# An Antibody Fv on a PhoP Family Regulator

## The starting interface

The target was a PhoP family transcriptional regulator from Nocardioides; the sequence may be one domain of it. The binder was an antibody Fv, a heavy-chain and a light-chain variable domain. Residues are numbered sequentially along each chain, not by an antibody scheme.

Target: MLKVQDVRLDPHERKVWRGDREIRLSRKEFDLLHALMARAGLVVTRAELMEDVWDTTFWTSSKTIDVHLGWLRRKLDDDPRKPRLITTLRGHGLRFETSAETT

Starting design: VH: EVQLQQSGTVLARPGASVKMSCKASGYIFNGDKVHWVKQRPGQGLEWIGTIFPLEGIISYNQKFKGKAKLTAVTSASTAYMEVSSLTNEDSAVYYCTRSWNIDGKYIDYWGQGTSVTVSS VL: DVLMTQTPLSLPVSLGDQASISCRSSQSALNVFGIERLEWYLQKPGQSPKLLIYKASNRFSGVPDRFSGSGSGTDFTLKISRVEAEDLGVYYCFQGRLPKTFGGGTKLEIK

Everything below, structures and outcomes alike, is a prediction model's opinion of the interface; nothing was measured at the bench.

The antibody sat on two target helices, one contributing K28, D31, H34 and A35, the other E51, D52 and W54, and on the loop that follows at D55 to T57. Heavy-chain K33 paired with the target's D55, and heavy-chain E55 with its K28. The side chains of heavy-chain S59 and K105 hydrogen-bonded to the backbone of D55 and D52. From the light chain, F33 packed among D31, H34, A35, D52 and V53, V32 lay beside it, R97 formed a salt bridge with D52, and L98 covered E51, D55, T56 and T57.

## Charged and polar contacts at K28, D52 and D55

The opening mutant combined heavy-chain E55Q with light-chain N31K. E55 had packed on the target's K28 and formed a salt bridge with it; N31 had packed on D52. The pair seemed to hurt predicted binding badly, and the working design stayed as it was. The model no longer settled on a reliable pose, so no new contacts could be read. Glutamine carries no charge to pair with K28, which may explain part of the loss, though the two mutations were not separated.

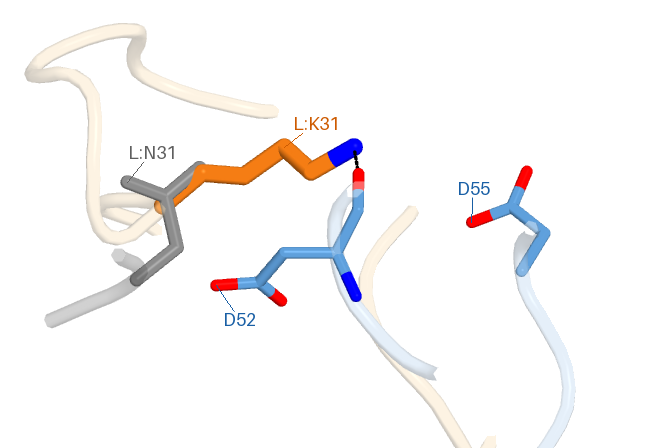
Close-up of light-chain N31K, old side chain gray and new one orange, with the target's D52 and D55 in blue. These views use one predicted model apiece and draw its polar contacts as dashes; a bond that most other predictions lack is treated as absent in the text.

The next mutant carried heavy-chain K33S and I107M. K33 had held D55 by packing and charge; I107 had no steady contact with the target. As a result of the two changes, predicted affinity held about level, and the working design was kept. Neither new residue made a steady contact, and light-chain V32 lost its packing on A35. Heavy-chain F52, however, now packed on K28, W54 and D55, which possibly made up for the missing charge pair.

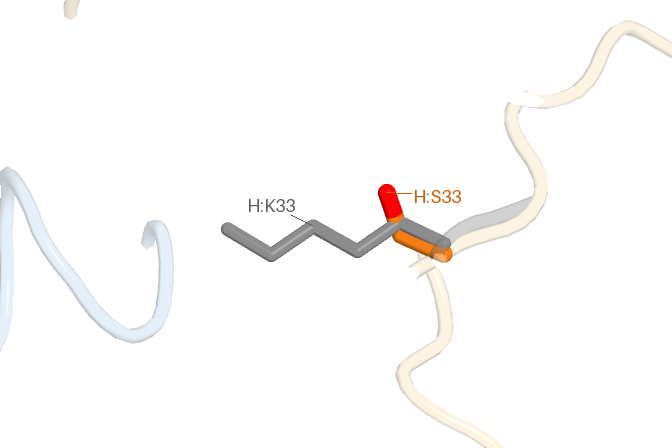
Close-up of heavy-chain K33S, with the old binder laid onto the new pose and no target residue near enough to be drawn.

## The W54 edge and the light-chain F33 site

Heavy-chain I57R was paired with light-chain L30K. I57 had only grazed the target's W54, and L30 had no steady contact. Carrying both, the binder was predicted to be impaired relative to the working design, which was retained. R57 packed on W54, K30 still touched nothing steadily, and light-chain R97 gained a salt bridge with E51. On paper these are gains, so the contacts do not explain the decline.

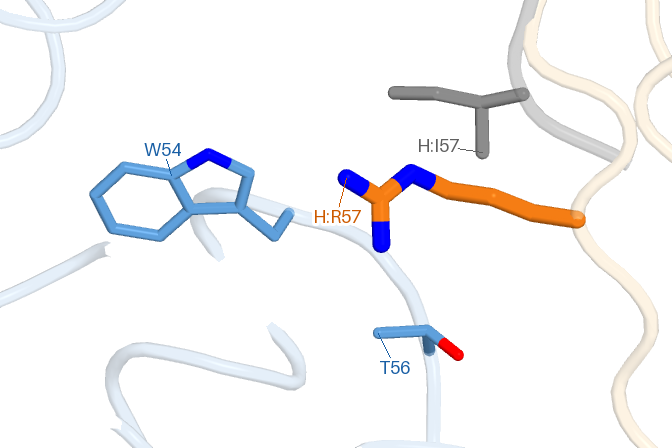
Close-up of heavy-chain I57R, with the target's W54 and T56.

Another mutant joined heavy-chain I57F to light-chain F33Y, at the aromatic residue packed among D31, H34, A35, D52 and V53. Its predicted affinity probably sank below that of the working design, which was not replaced. F57 packed on W54, and heavy-chain E55 hydrogen-bonded to W54. Y33 kept H34, A35 and D52 and reached the backbone of D31 with a hydrogen bond, but no longer packed on V53. Tyrosine's added hydroxyl may suit this largely packed site poorly, although I57F could equally share the blame.

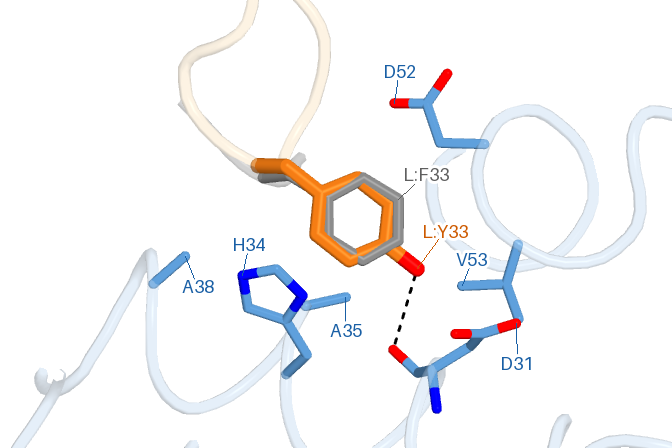
Close-up of light-chain F33Y, with the target's D31, H34, A35, A38, D52 and V53.

## Light-chain loops at D52 and D55

Light-chain N31Y and L98F were tried together. N31 had packed on D52, and L98 on E51, D55, T56 and T57. The combination seemed to hurt predicted binding severely, and the working design stood. No dependable pose emerged. Both replacements are bulkier than the originals, so crowding is one possible cause, but neither mutation can be singled out.

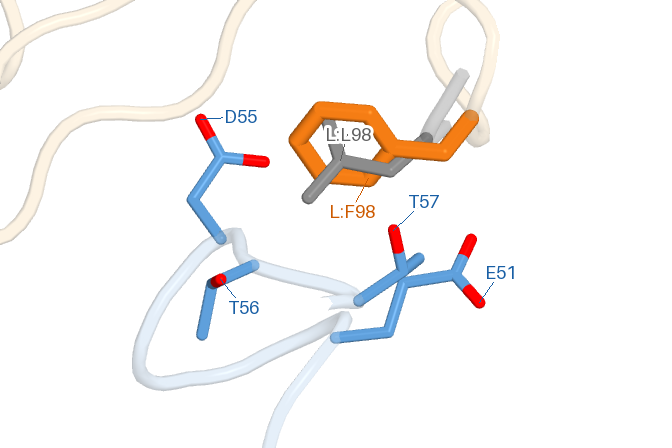
Close-up of light-chain L98F, with the target's E51, D55, T56 and T57.

N31Y returned with light-chain K100R, at a lysine that had made only slight contact with D55. As a result, predicted affinity decreased, and the working design again remained. The pose was once more too uncertain to interpret. K100R kept the positive charge, so the bulky aromatic at position 31 is the likelier suspect, without being proven.

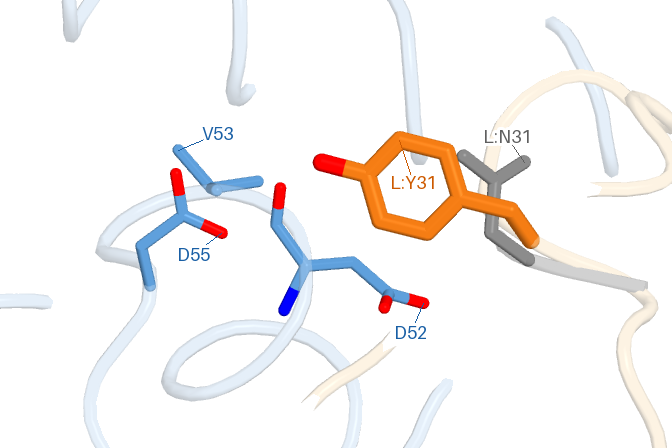
Close-up of light-chain N31Y laid onto the earlier design's pose, with the target's D52, V53 and D55.

## The second and third heavy-chain loops

Heavy-chain F52L was combined with I102G. F52 had no steady contact in the working design, and I102 just brushed R14. Carrying these mutations, the binder was predicted to be greatly improved, and it became the new working design. L52 lightly touched W54 and D55, while G102 came near K28 and D31. The backbone of heavy-chain G31 hydrogen-bonded to R27, and the S59 side chain to T56, although K33 now lay close to the like-charged K28. The smaller side chains may have let the loops settle more closely, but the credit cannot be divided.

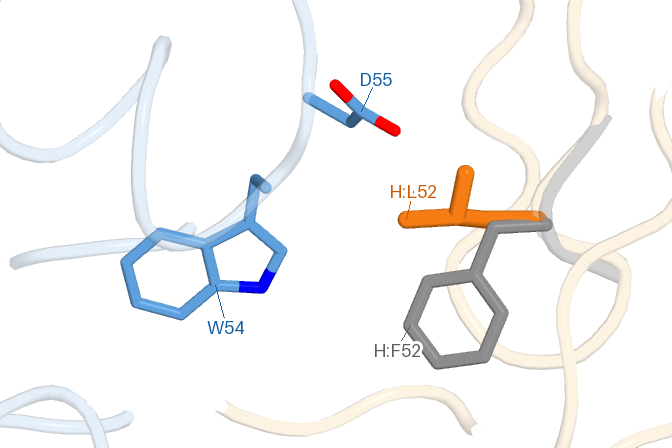
Close-up of heavy-chain F52L, with the old binder laid onto the new pose and the target's W54 and D55.

## The first loops of both chains

Next came heavy-chain F29S with light-chain N31D. F29 had no steady contact, and N31 packed on D52. This mutant's predicted affinity probably rose above that of the working design, and both mutations were carried forward. S29 brushed R27, and light-chain D31 still packed on the target's D52. The backbone of G102 gained a hydrogen bond to R14, while those from G31 to R27 and S59 to T56 disappeared. An acid beside D52 is not an obvious improvement, and the contacts leave the gain unexplained.

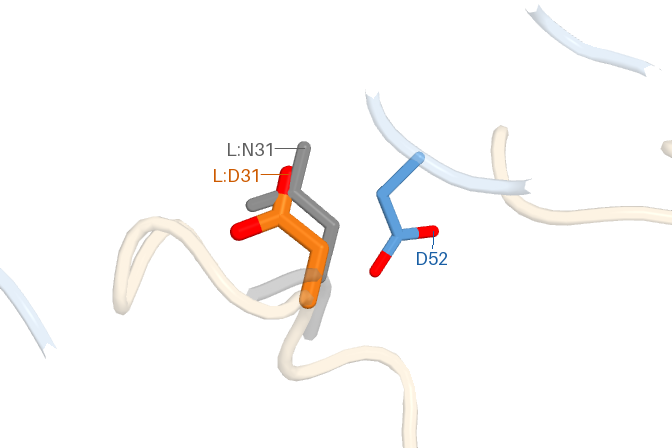
Close-up of light-chain N31D, with the target's D52.

Heavy-chain I28F and D108E followed; neither original residue had a steady target contact. The pair seemed to hurt predicted binding, so the working design was unchanged. The new residues made no steady contact either. Heavy-chain D32 gained a salt bridge with R27, but E55 lost its packing on K28, which may account for some of the decline.

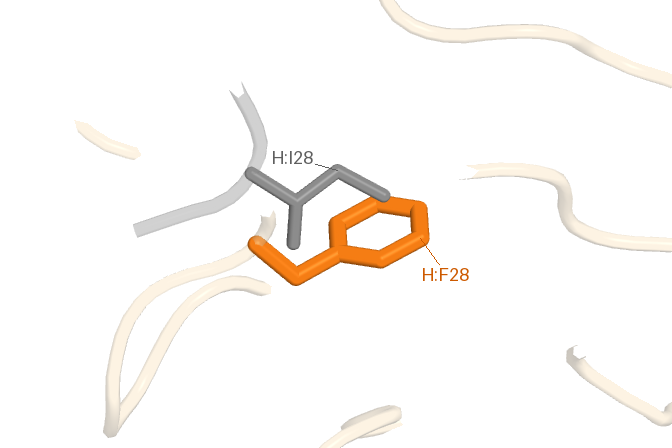
Close-up of heavy-chain I28F, with the old binder laid onto the new pose and no target residue near enough to be drawn.

## Light-chain F33 and the third loops

Heavy-chain N101Q, at a residue that had skimmed R27, was joined to light-chain F33L, at the residue packed on D31, H34, A35, D52 and V53. As a result, predicted affinity held about level, and the working design was kept. Q101 had no steady contact. L33 retained all its packing except that on V53, and its backbone hydrogen-bonded to H34. Leucine is also nonpolar, which probably explains why the site tolerated it.

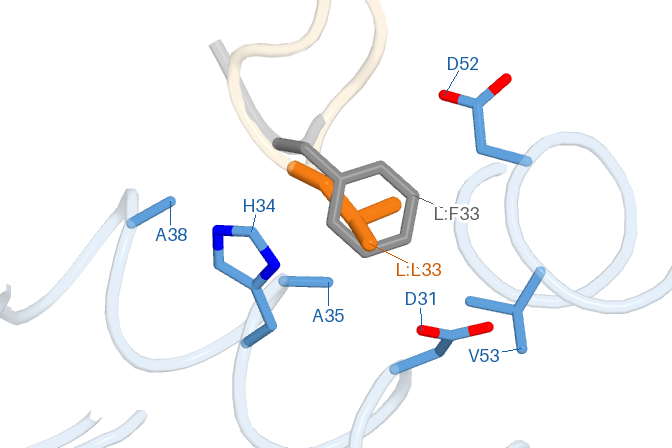
Close-up of light-chain F33L, with the target's D31, H34, A35, A38, D52 and V53.

Heavy-chain K105E and light-chain R97K came next. K105 had formed a salt bridge with the target's D31, and R97 one with D52. Carrying both, the binder was predicted to be about unchanged, and the working design stayed. E105 sat near the like-charged D55, and K97 only grazed D52. Heavy-chain N101 formed new hydrogen bonds, through its backbone to R14 and its side chain to D31, which perhaps offset the weakened charge pairing.

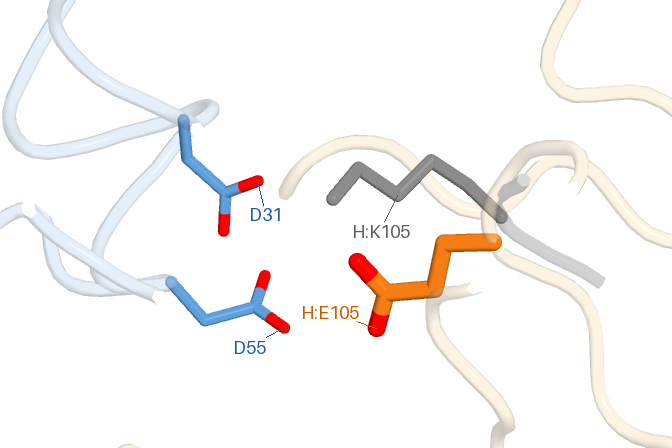
Close-up of heavy-chain K105E, with the target's D31 and D55.

The light chain then received D31A and F33Q together. D31 had packed on the target's D52, and F33 on its usual five neighbors. Predicted affinity probably sank below that of the working design, which was retained. A31 only brushed R39 and D52. Q33 hydrogen-bonded to D52 and to the backbone of the target's D31, yet packed on fewer residues. Exchanging an aromatic for a polar side chain likely weakened this packed site, though D31A may have contributed.

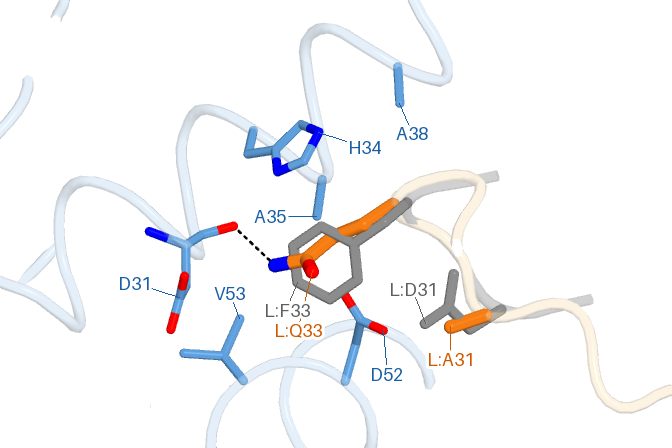
Close-up of light-chain F33Q and D31A, with the target's D31, H34, A35, A38, D52 and V53.

## The W54 edge again, and the domain interiors

Heavy-chain L52Y and I57V changed two residues that now packed on W54, I57 also reaching T56. Together they seemed to hurt predicted binding, and the working design was not replaced. Y52 hydrogen-bonded to R27 but gave up its packing on W54, and V57 made only faint contact with W54, D55 and T56. Less nonpolar cover over W54 is a plausible reason.

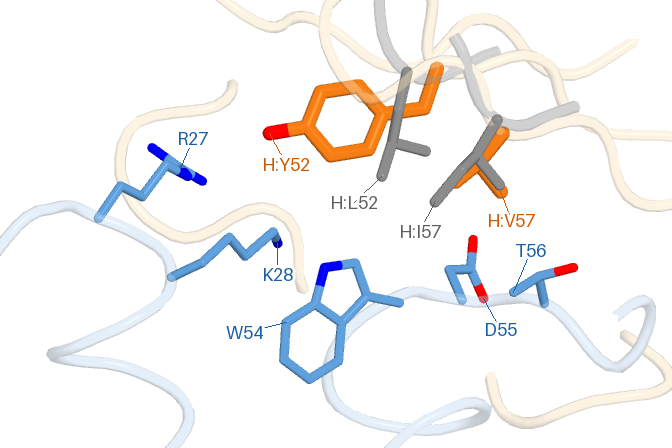
Close-up of heavy-chain I57V and L52Y, with the target's R27, K28, W54, D55 and T56.

Heavy-chain V34T and light-chain I35T changed residues without steady target contact. As a result, predicted affinity increased, and the mutant became the working design. The threonines touched nothing on the target either. Elsewhere, heavy-chain L52 now packed on D55, W100 packed on R14, and N101 hydrogen-bonded to K28, while G102 lost its bond to R14. How the two substitutions led to these changes is not apparent from the contacts.

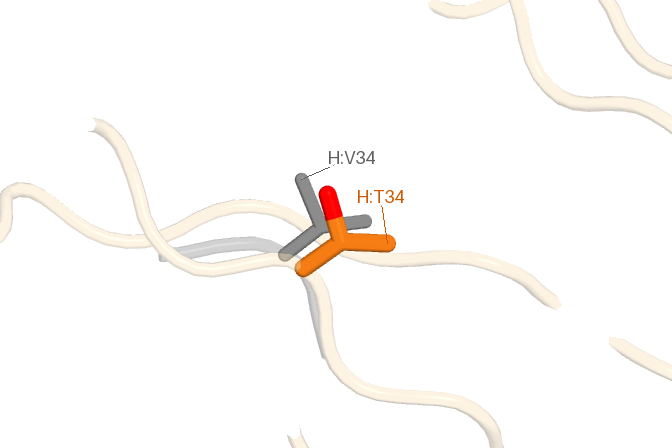
Close-up of heavy-chain V34T, with no target residue near enough to be drawn.

## Contacts around D55

Heavy-chain K105Y was tried with light-chain L98F. K105 had lightly touched D52 and D55; L98 had packed on E51, D55, T56 and T57. Carrying both, the binder was predicted to be about unchanged, and the working design was kept. Y105 packed on D55 and hydrogen-bonded to it, while F98 kept only E51 and T57. The new contact at position 105 may have balanced the lost ones at 98.

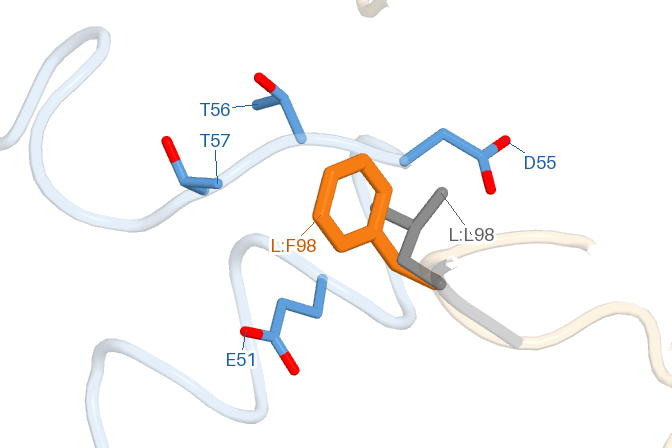
Close-up of light-chain L98F, with the target's E51, D55, T56 and T57.

Heavy-chain K33R and L52R placed two arginines near D55. K33 had packed on D55 and paired with its charge, and L52 had packed on W54 and D55. The double mutant's predicted affinity probably sank far below that of the working design, which remained. Both arginines formed salt bridges with D55, but R52 also lay near the like-charged K28. E55 lost K28, I57 lost W54, and W100 lost R14. The crowding of positive charge probably cost more than the extra salt bridge returned.

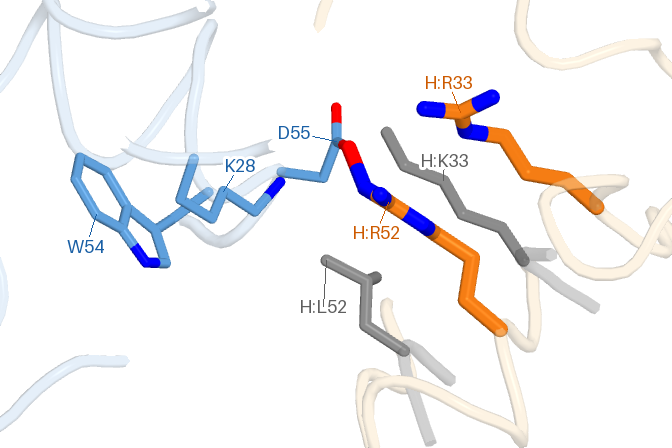
Close-up of heavy-chain L52R and K33R, with the target's K28, W54 and D55.

Heavy-chain K33S reappeared, now with S59I. K33 still held D55, and the side chain of S59 hydrogen-bonded to that residue's backbone. The pair seemed to hurt predicted binding badly, and the working design stood. S33 scarcely met D55, and I59 packed on T56. W100 and D103 lost their contacts with R14, and N101 its bond to K28. Isoleucine's side chain cannot hydrogen-bond, so D55 lost a polar partner as well as a charged one.

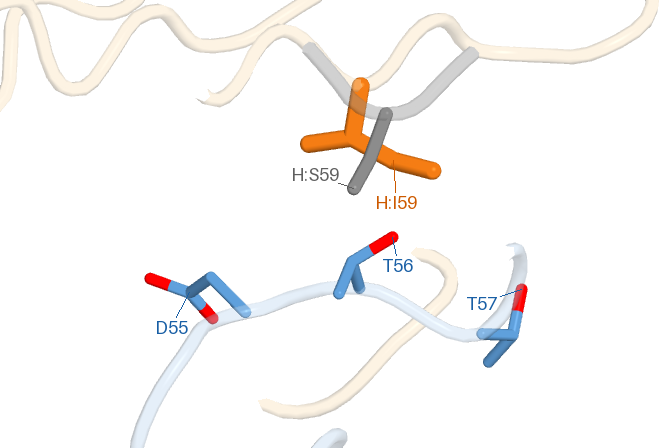
Close-up of heavy-chain S59I, with the target's D55, T56 and T57.

## The final design

The best design overall was the mutant that introduced V34T and I35T. Relative to the start it carried heavy-chain F29S, V34T, F52L and I102G, and light-chain N31D and I35T. Its predicted binding was far better than the starting design's.

Final design: VH: EVQLQQSGTVLARPGASVKMSCKASGYISNGDKTHWVKQRPGQGLEWIGTILPLEGIISYNQKFKGKAKLTAVTSASTAYMEVSSLTNEDSAVYYCTRSWNGDGKYIDYWGQGTSVTVSS VL: DVLMTQTPLSLPVSLGDQASISCRSSQSALDVFGTERLEWYLQKPGQSPKLLIYKASNRFSGVPDRFSGSGSGTDFTLKISRVEAEDLGVYYCFQGRLPKTFGGGTKLEIK

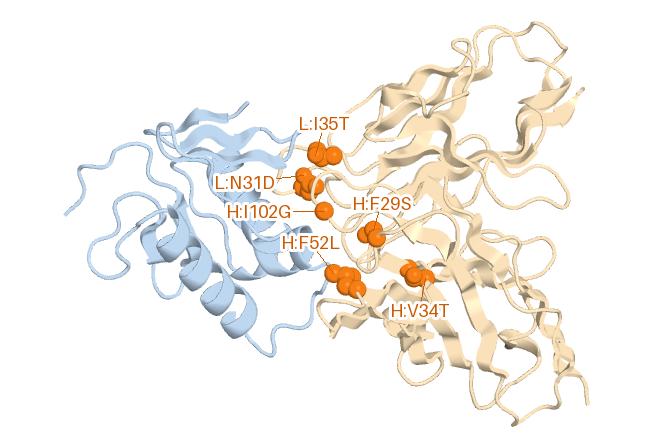
The whole final complex, target pale blue and binder pale orange, with side chains that differ from the start as orange spheres.

## What this target wants from a binder

The predictions favor a nonpolar side chain at light-chain 33, set among D31, H34, A35, D52 and V53. Phenylalanine served, leucine held level, and the mutants with tyrosine or glutamine there fell. Beside it, light-chain 31 favors something compact: aspartate came with a gain, while lysine, tyrosine and alanine all appeared in losing pairs.

Around W54, leucine at heavy-chain 52 and isoleucine at 57 look best. Arginine, phenylalanine and valine at 57 each accompanied a loss, as did tyrosine and arginine at 52, always with a second mutation present.

D55 favors a positive charge at heavy-chain 33 and a small polar side chain at 59. Losing the lysine was tolerated once, in the starting background, but not alongside S59I. Heavy-chain E55 is best left acidic to face K28, and additional positive charge near K28 is best avoided. Heavy-chain 105 and light-chain 97 look more forgiving, and light-chain L98F was tolerated in the later design, though not with N31Y in the earlier one.

Finally, residues that never touch the target can still matter: the V34T and I35T pair came with a predicted gain, for reasons the contacts do not show.